Editing a minibinder against an Rpn family nuclease

We start with a minibinder of 66 residues, folded into three helices and resting against an Rpn family recombination-promoting nuclease/putative transposase from Eubacteriales. The target sequence may be just one domain of that protein. Every structure and binding effect here is a computed prediction, presumably a sensible guess, but never a measurement.

Here is the target: MNNLETNDVAANLSDFALFLTVMKHKEAYQNTLSIILEEPDIRLKEVKVEQVILNKSGRRAIRLDAWALSEDERAFDMEMQNRADQDSLPKRSRFYQGLMDSPILKSGKKTRYKYLPSTTIIFITQDDIFKKDLAKYTFTEQCEEVEGLKLEDGTTKIFLNMTSKNGSKELISLLQYMKSTDINNPEIQVRDKRLLDLDKIVTQVKESEEWEAVKMDILDIGIQKGIEQGMERGLEQGKKQGIEALIETCKKFHISKEDTRNQIMEKFDLAEEKADEYLEKYWK

And here is the starting binder: DDEDEAEDELIEMIDELVDIIKSYKAGDGSFKERARELLKRVRERFPDDEDDEVIQFLILILKVML

Predicted structure:
Amino acid sequence: MNNLETNDVAANLSDFALFLTVMKHKEAYQNTLSIILEEPDIRLKEVKVEQVILNKSGRRAIRLDAWALSEDERAFDMEMQNRADQDSLPKRSRFYQGLMDSPILKSGKKTRYKYLPSTTIIFITQDDIFKKDLAKYTFTEQCEEVEGLKLEDGTTKIFLNMTSKNGSKELISLLQYMKSTDINNPEIQVRDKRLLDLDKIVTQVKESEEWEAVKMDILDIGIQKGIEQGMERGLEQGKKQGIEALIETCKKFHISKEDTRNQIMEKFDLAEEKADEYLEKYWK
Amino acid sequence: DDEDEAEDELIEMIDELVDIIKSYKAGDGSFKERARELLKRVRERFPDDEDDEVIQFLILILKVML
């Protein structure tokens, strides 16, 4: 049956496209946070999830993936990371903290630091980046000189991974569900109602026109990148062929290797080192 | 030469991916088996490139079609 294909070949919540599409639904975000924070009564009033459209120009803006605000005014950002995006997550969490704080709402002299909301930034990774074999690591500011003294600046950073099995049964069940998104996944240790409710939303999303549109956007980007790569290869191959022909011509007319290098550099706008590479290859 | 061979194979996979995407958009049901086979080939050929952005994007595209 197709259940084994879902584990290895179909989109899971660990894939950011499905993750973002599901987390647009306030109840899905709320159930997920409830499990992560161990807060069964958490209630969200607002969810903002950016539809990440990757632009070829490098001006793409992956800012905050999935932002939420609770009824008691705590702000959350939840980031699903693939392995290619794991570049220095601790420093990235610092950058994202700045993104959460920079839109100070009050202007003028009434702006007060007491109005900064408490913030929790959550990264979900495939691998355990701290390698201490815990599913969840929670970081807050602490004083170096006095053990146990916390700054209490309202910031919290949580790092979750899908590798460790050391955590609450509810959290492990959620993370394993994200890794292989099937409610019958044998790695689910407990059938928590919040997880079951999340699965209902995931199922609805996978059958929705909303998800189909997201898939089409991703496929269009794939075609565009394939065309760009083919154009770059075509231009590079033409350049290589032109340089080879220049070298052959220079050899036939008894032009020195040094003068040939200068011609390559001039005609193809290459640095000396690169021109030398072509001469080593073709000057035989 | 080994890097040239790997680069050529990746380019072929990208060309095949584009063709599969076109079949998907046309409603041609043959895309599914082709996507599954290409996904398997990508994972087998580049097993150590899990942190490569191009390989990961190839995998994402294939997974969303399946």
């Amino acid at each position: 049956m197709n259940n084994l294909e879902t584990n290895d070949v179909a989109a899971n919540l660990s894939d950011f496209a499905l993750f973002l599409t599901v987390m647009k639904h306030k109840e899905a975000y709320q159930n997920t946070l409830s499990i992560i924070l161990e807060e069964p009564d958490i209630r969200l009033k607002e969810v903002k999830v950016e539809q990440v459209i990757l632009n070829k120009s490098g001006r793409r803006a992956i800012r905050l993936d999935a932002w939420a605000l609770s009824e008691d005014e705590r702000a959350f950002d939840m980031e699903m990371q693939n392995r290619a995006d794991q570049d220095s997550l601790p420093k990235r969490s610092r950058f994202y903290q700045g993104l959460m704080d920079s839109p100070i709402l009050k202007s003028g002299k009434k702006t007060r630091y007491k109005y900064l909301p408490s913030t929790t930034i959550i990264f979900i990774t495939q691998d355990d980046i701290f390698k201490k074999d815990l599913a969840k690591y929670t970081f807050t500011e602490q004083c170096e000189e006095v053990e146990g003294l916390k700054l209490e600046d309202g910031t919290t950073k949580i790092f979750l991974n899908m590798t460790s099995k050391n955590g609450s049964k509810e959290l492990i069940s959620l993370l394993q569900y994200m890794k292989s998104t099937d409610i019958n996944n044998p790695e689910i240790q407990v059938r928590d109602k919040r997880l079951l409710d999340l699965d209902k939303i995931v199922t609805q999303v996978k059958e929705s026109e909303e998800w189909e549109a997201v898939k089409m956007d991703i496929l269009d980007i794939g075609i565009q990148k394939g065309i760009e790569q083919g154009m770059e290869r075509g231009l590079e191959q033409g350049k290589k062929q032109g340089i080879e022909a220049l070298i052959e011509t220079c050899k036939k007319f008894h032009i020195s290797k040094e003068d040939t290098r200068n011609q390559i550099m001039e005609k193809f706008d290459l640095a000396e080192e690169k021109a030398d590479e072509y001469l080593e290859k073709y000057w035989k | 030469d080994d890097e040239d061979e790997a680069e050529d194979e990746l380019i072929e996979m990208i060309d095949e991916l584009v063709d599969i995407i076109k079949s998907y958009k046309a409603g041609d049901g043959s895309f599914k088996e082709r996507a599954r086979e290409l996904l398997k080939r990508v994972r087998e050929r580049f097993p150590d490139d899990e942190d490569d952005e191009v390989i990961q994007f190839l995998i994402l595209i294939l997974k969303v079609m399946l």

The binder's first helix lies along a helical stretch of the target, from E212 to R233. Its third helix meets that same stretch and also reaches target A10, A11, D15 and F16. The second helix touches target D8 and V9, and the following loop reaches target R83. In each round, a script edits the running best and we compare the two designs.

Round 1. We begin with I21L, in the first helix, where the isoleucine rests against target L219 and I223. Predicted affinity decreases, so we keep the starting design. The variant cannot be placed reliably, which leaves no new contacts to read. Leucine is about as large and hydrophobic as isoleucine, so the position of the branch probably matters.

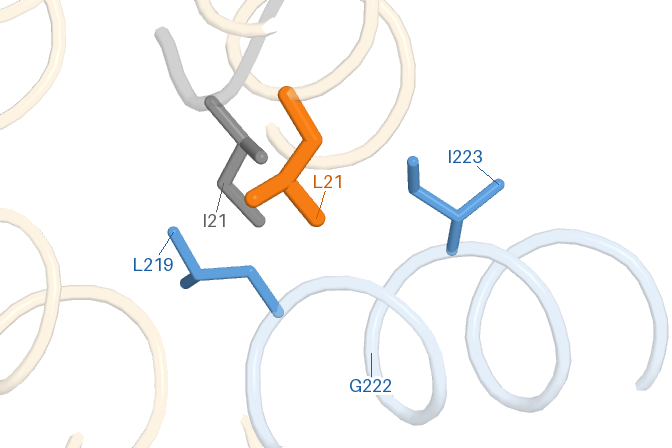
I21L beside target L219, G222 and I223, with the old side chain in gray, the new one in orange and target residues in blue. Dashes in these pictures mark polar contacts in a single prediction; the discussion ignores those that don't recur across predictions.

Round 2. Next comes L17M, a turn earlier, at a leucine with no consistent target contact. This time predicted affinity increases, and the variant becomes the running best. The methionine lies against target G222. Glycine leaves a hollow on a helix surface, and a longer, flexible side chain can plausibly reach into it.

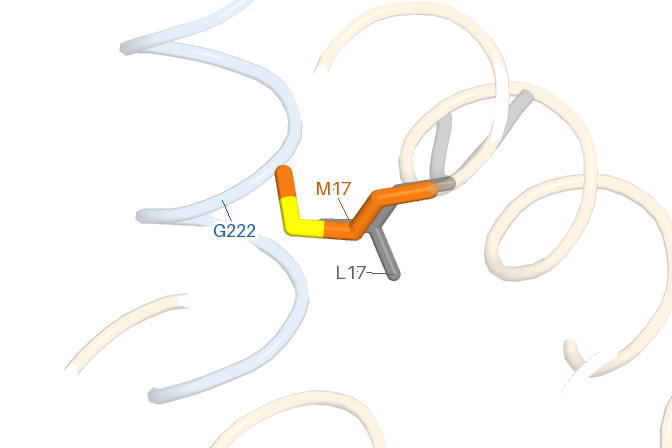
L17M with target G222.

Round 3. I14Y replaces a first-helix isoleucine that only grazes target G226 and Q229 in the running best. The result is an increase in predicted affinity, and we carry the edit forward. The tyrosine sits against target K225, G226 and Q229, while binder I61 gains contact with target G222. The broad ring likely covers the open surface around G226 more fully.

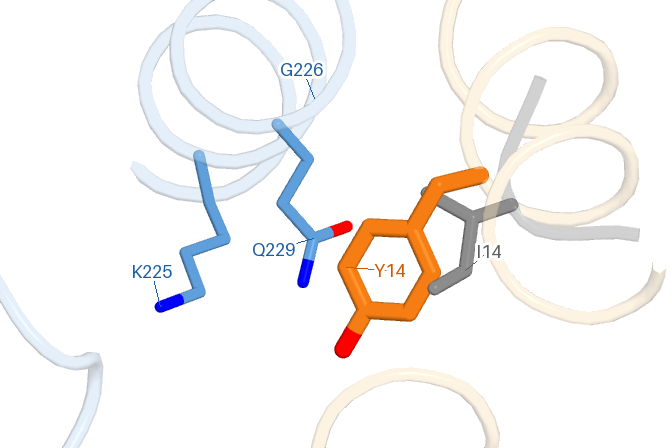
I14Y with target K225, G226 and Q229.

Round 4. In the second helix, K40H changes a lysine that has no regular partner on the target. Predicted affinity holds about level, and the edit is set aside. Histidine finds no partner either, which fits the outcome. Binder V64 picks up target W211, without evident benefit.

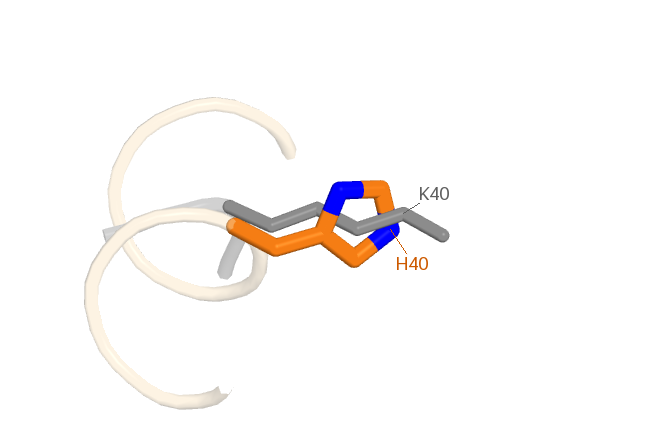
K40H, with no target residue near enough to draw.

Round 5. Now take a pair, Y24A/R36M. In the first helix, Y24 hydrogen-bonds to target E212 and K215 and leans on M216 and L219; in the second, R36 brushes target M1 and V9. Predicted affinity decreases, and neither edit is kept. Alanine retains none of the tyrosine's contacts, while methionine still brushes V9. Other first-helix contacts slip too, although binder L60 gains target D15 and I218. Losing the tyrosine's ring and hydroxyl is the likelier cause, but the pair cannot establish that.

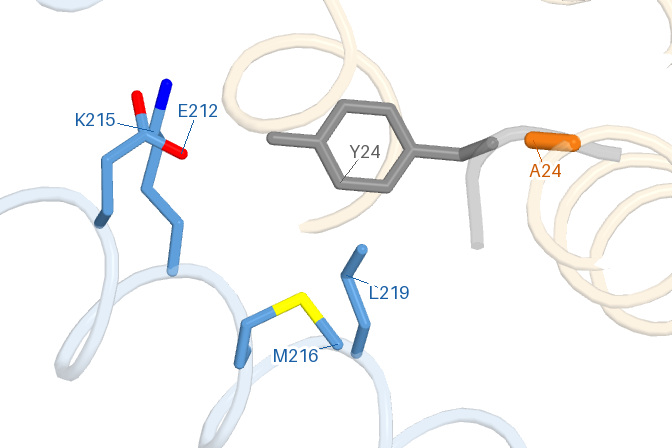
Y24A with target E212, K215, M216 and L219.

Round 6. K63M alters a third-helix lysine that lies against target V9 and A10 and forms a salt bridge with target D15. We see a decrease in predicted affinity, so the lysine stays. Methionine makes no lasting contact, binder R43 loses its hydrogen bond to the backbone of target D8, and binder I61 loses target L219. The positive charge seems to help seat this end of the binder.

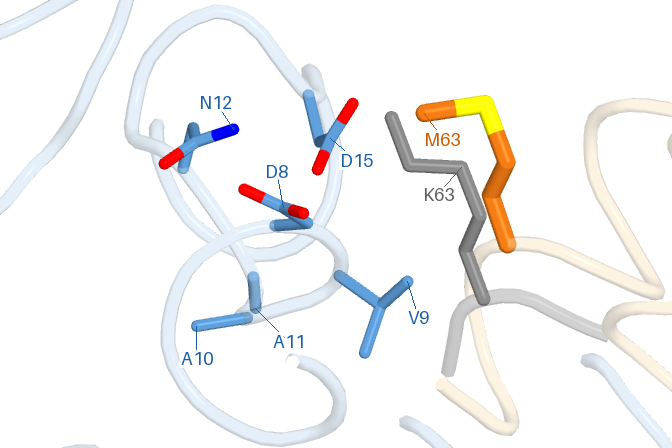
K63M with target D8, V9, A10, A11, N12 and D15.

Round 7. E7R reverses the charge of a first-helix glutamate that does not steadily engage the target. Predicted affinity is essentially unchanged, and the running best stands. The arginine forms a salt bridge with target E236 but also comes close to target R233. Attraction and repulsion may roughly cancel.

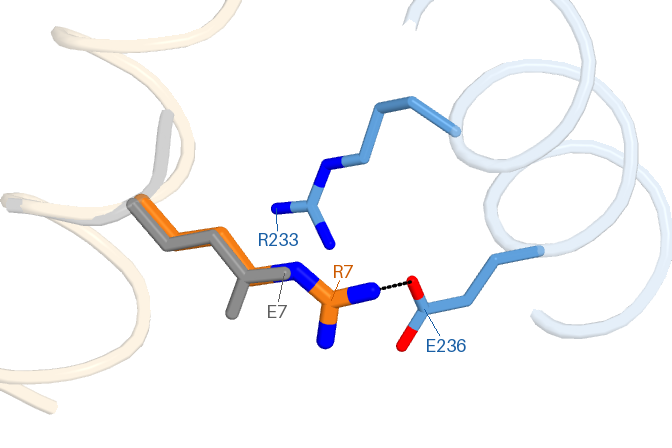
E7R with target R233 and E236.

Round 8. D51A/I61T changes a loop aspartate that skims target R83 and A84, along with a third-helix isoleucine nestled against target I218, L219 and G222. Predicted affinity decreases sharply, and we drop both edits. No dependable bound arrangement emerges. Putting a smaller, polar threonine against a hydrophobic patch is a plausible cause, though its effect is not separated from the loop edit.

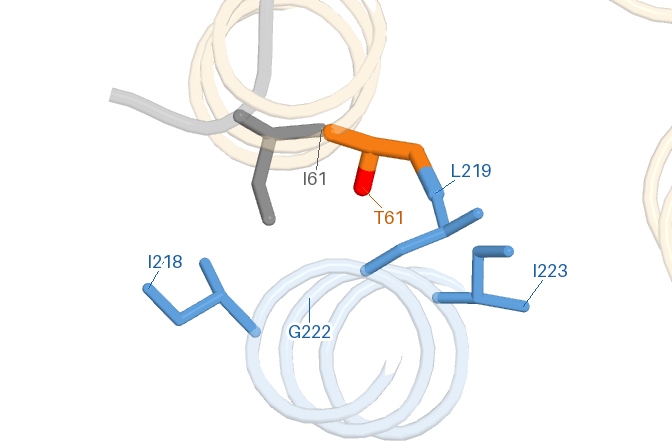
I61T with target I218, L219, G222 and I223.

Round 9. Back in the first helix, D15E lengthens the binder's own D15, which lightly touches target G226. There is little change in predicted affinity, and the edit is not retained. Glutamate has no consistent contact, so the extra carbon apparently brings nothing useful within reach. Binder V64 again gains target W211.

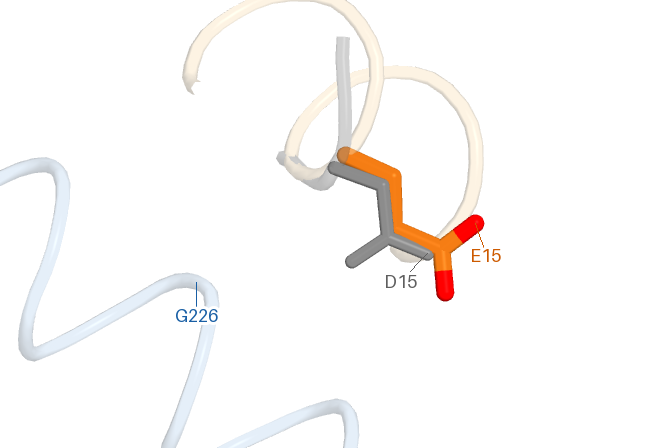
Binder edit D15E with target G226.

Round 10. R36S/D51Y revisits two positions: binder R36, with its faint touch on target M1 and V9, and binder D51, at the edge of target R83 and A84. Predicted affinity stays about the same, and we keep neither edit. Neither new residue settles on the target. Binder V64 gains target W211, while binder I21 and I61 lose some contacts. Both edited positions appear tolerant, which adds suspicion to Y24A and I61T in the earlier pairs.

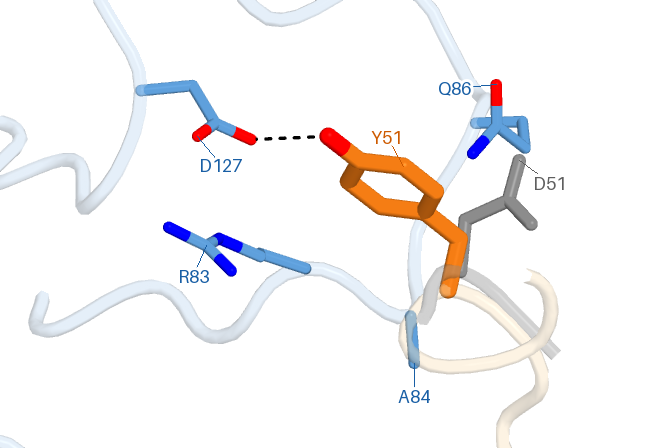
D51Y with target R83, A84, Q86 and D127.

Round 11. E50M replaces a loop glutamate that presses against target R83 and forms a salt bridge with it. Predicted affinity increases, giving us a new running best. Methionine only grazes target R83 and A84, while binder K63 adds close packing against target D15. These contacts do not readily explain the gain. Perhaps the salt bridge was worth little once the cost of shedding water was paid.

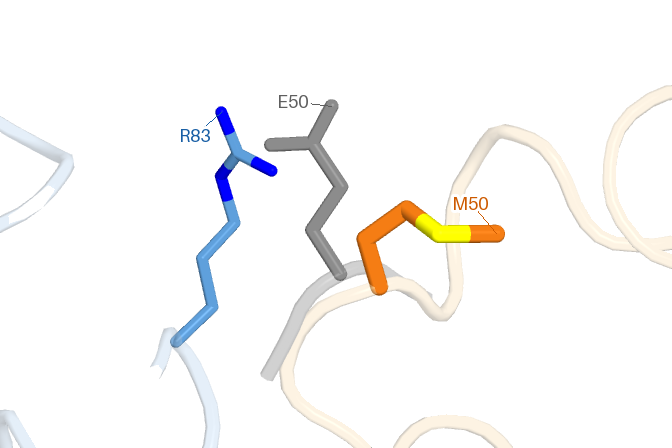
E50M with target R83.

Round 12. Near the end of the third helix, V64D changes a valine resting on target K215 and L219. A large decrease in predicted affinity follows, and valine remains. The variant has no trustworthy placement. Although aspartate could in principle pair with K215, burying a charge beside L219 probably costs much more.

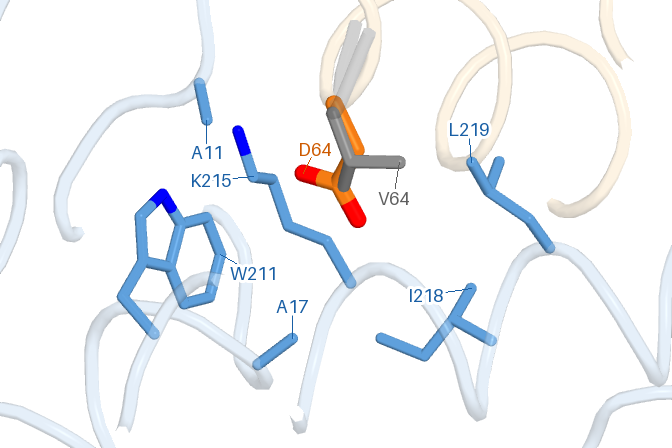
V64D laid onto the earlier design's pose, with target A11, A17, W211, K215, I218 and L219.

Round 13. E12W puts tryptophan in place of a first-helix glutamate that forms a salt bridge with target R233. Predicted affinity scarcely moves, so we stay with the running best. Tryptophan finds no stable contact; elsewhere, binder E53 loses target R59 and binder F57 loses target G58. This particular bridge to R233 seems dispensable.

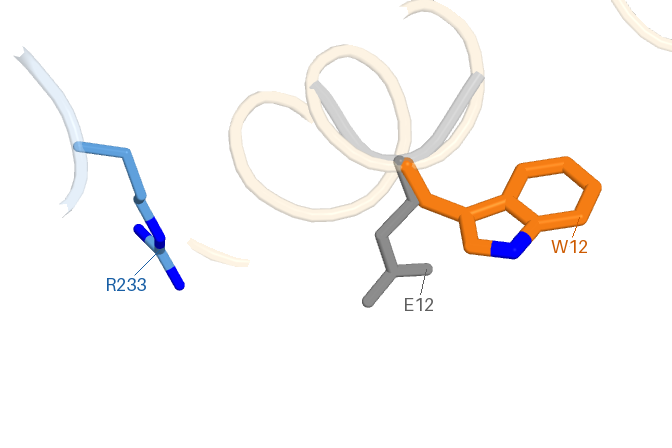
E12W with target R233.

Round 14. Consider K25I/D51L. The first-helix lysine lies along target M216 and pairs with the charge of target D220, while the loop aspartate just reaches target R83 and A84. Predicted affinity decreases steeply, and both edits are discarded. The binder can no longer be positioned with confidence. Since position 51 accepted tyrosine, the lost lysine is the stronger suspect. Still, both pairs with an aliphatic residue at 51 fare badly, so the loop may contribute.

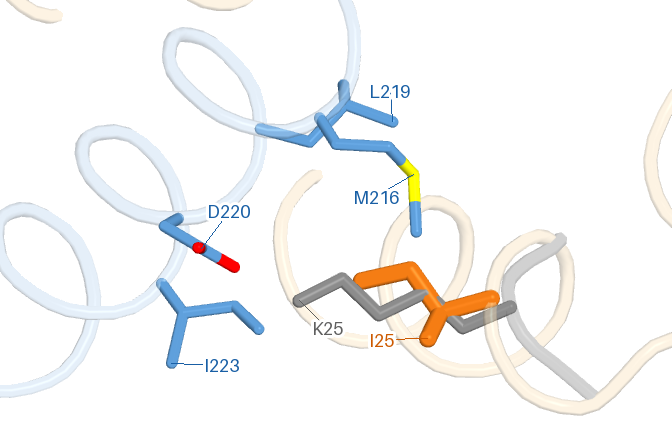
K25I laid onto the earlier design's pose, with target M216, L219, D220 and I223.

Round 15. F57S changes a third-helix phenylalanine that contacts target G58, I221, G222 and K225. Predicted affinity decreases, and we retain the ring. Serine makes a hydrogen bond to the backbone of target G58 but gives up the packing. Binder Q56 and I61 also lose contacts, although binder V64 gains target I218. The hydrogen bond apparently cannot replace the surface that the ring covered.

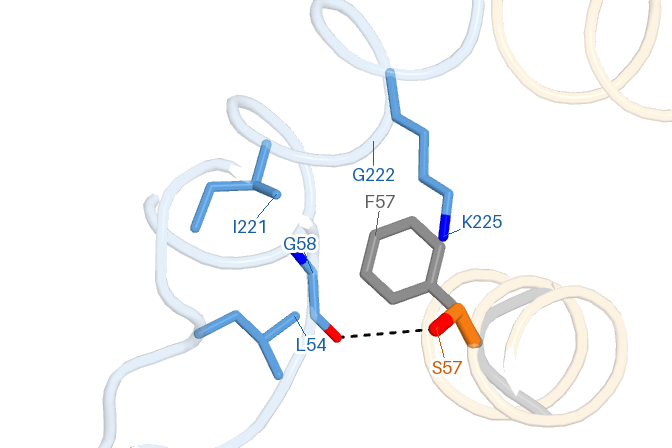
F57S with target L54, G58, I221, G222 and K225.

Round 16. E12D/R36E shortens the glutamate paired with target R233 and reverses the charge of the arginine that brushes target V9. Predicted affinity increases, and both edits are carried forward. Binder D12 keeps the salt bridge, and E36 still only brushes V9. Target R233 gains a backbone hydrogen bond with binder D8 and a salt bridge with binder D15, while binder I21 loses target G222. The shorter acid may draw R233 into a tighter acidic cluster, but neither edit is tested alone, so neither can take the credit.

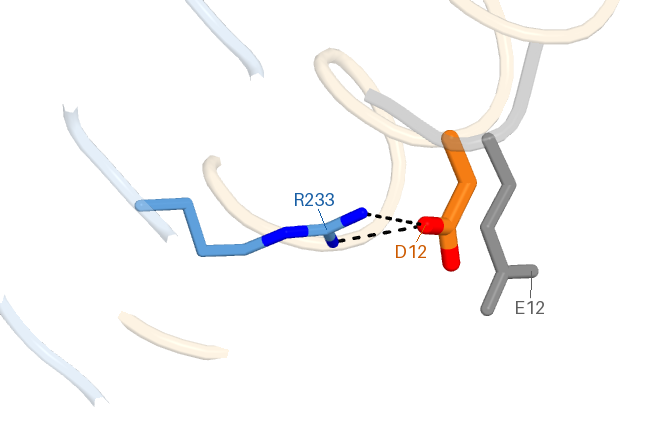
E12D with target R233.

The best design overall therefore carries E12D/I14Y/L17M/R36E/E50M. Its predicted affinity is far higher than that of the starting design, and its interface is modelled with confidence.

Here is its sequence: DDEDEAEDELIDMYDEMVDIIKSYKAGDGSFKERAEELLKRVRERFPDDMDDEVIQFLILILKVML

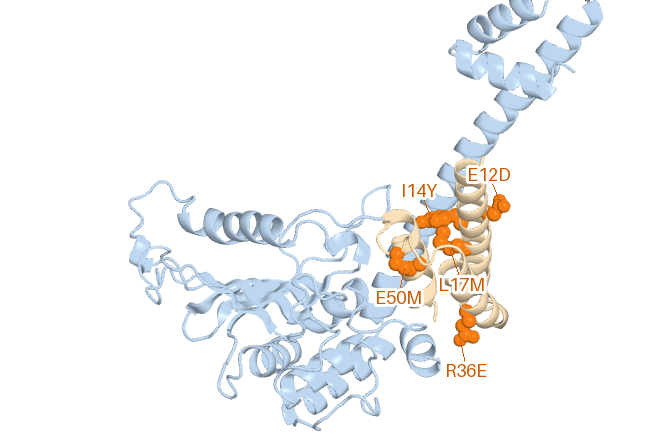
The whole final complex, with the target in pale blue, the binder in pale orange and the side chains that differ from the start as orange spheres.

So what does this target want? The predictions favor close, largely hydrophobic cover along its helix: methionine at binder position 17 over target G222, tyrosine at 14 over target G226, isoleucine at 21, an aromatic ring at 57 and a nonpolar residue at 64. Paired edits suggest, less firmly, keeping binder Y24 and I61 as well.

Around that core, they favor complementary charges: binder K63 against target D15, probably binder K25 against target D220, and possibly the cluster of binder aspartates 8, 12 and 15 around target R233. Salt bridges are not all equally useful, though, since methionine is preferred to glutamate at binder position 50, and an added bridge at 7 brings no gain. What the predictions advise against is shifting the branch at 21, trading the ring at 57 for a small polar group, removing the charge at 63, or placing an acid at 64.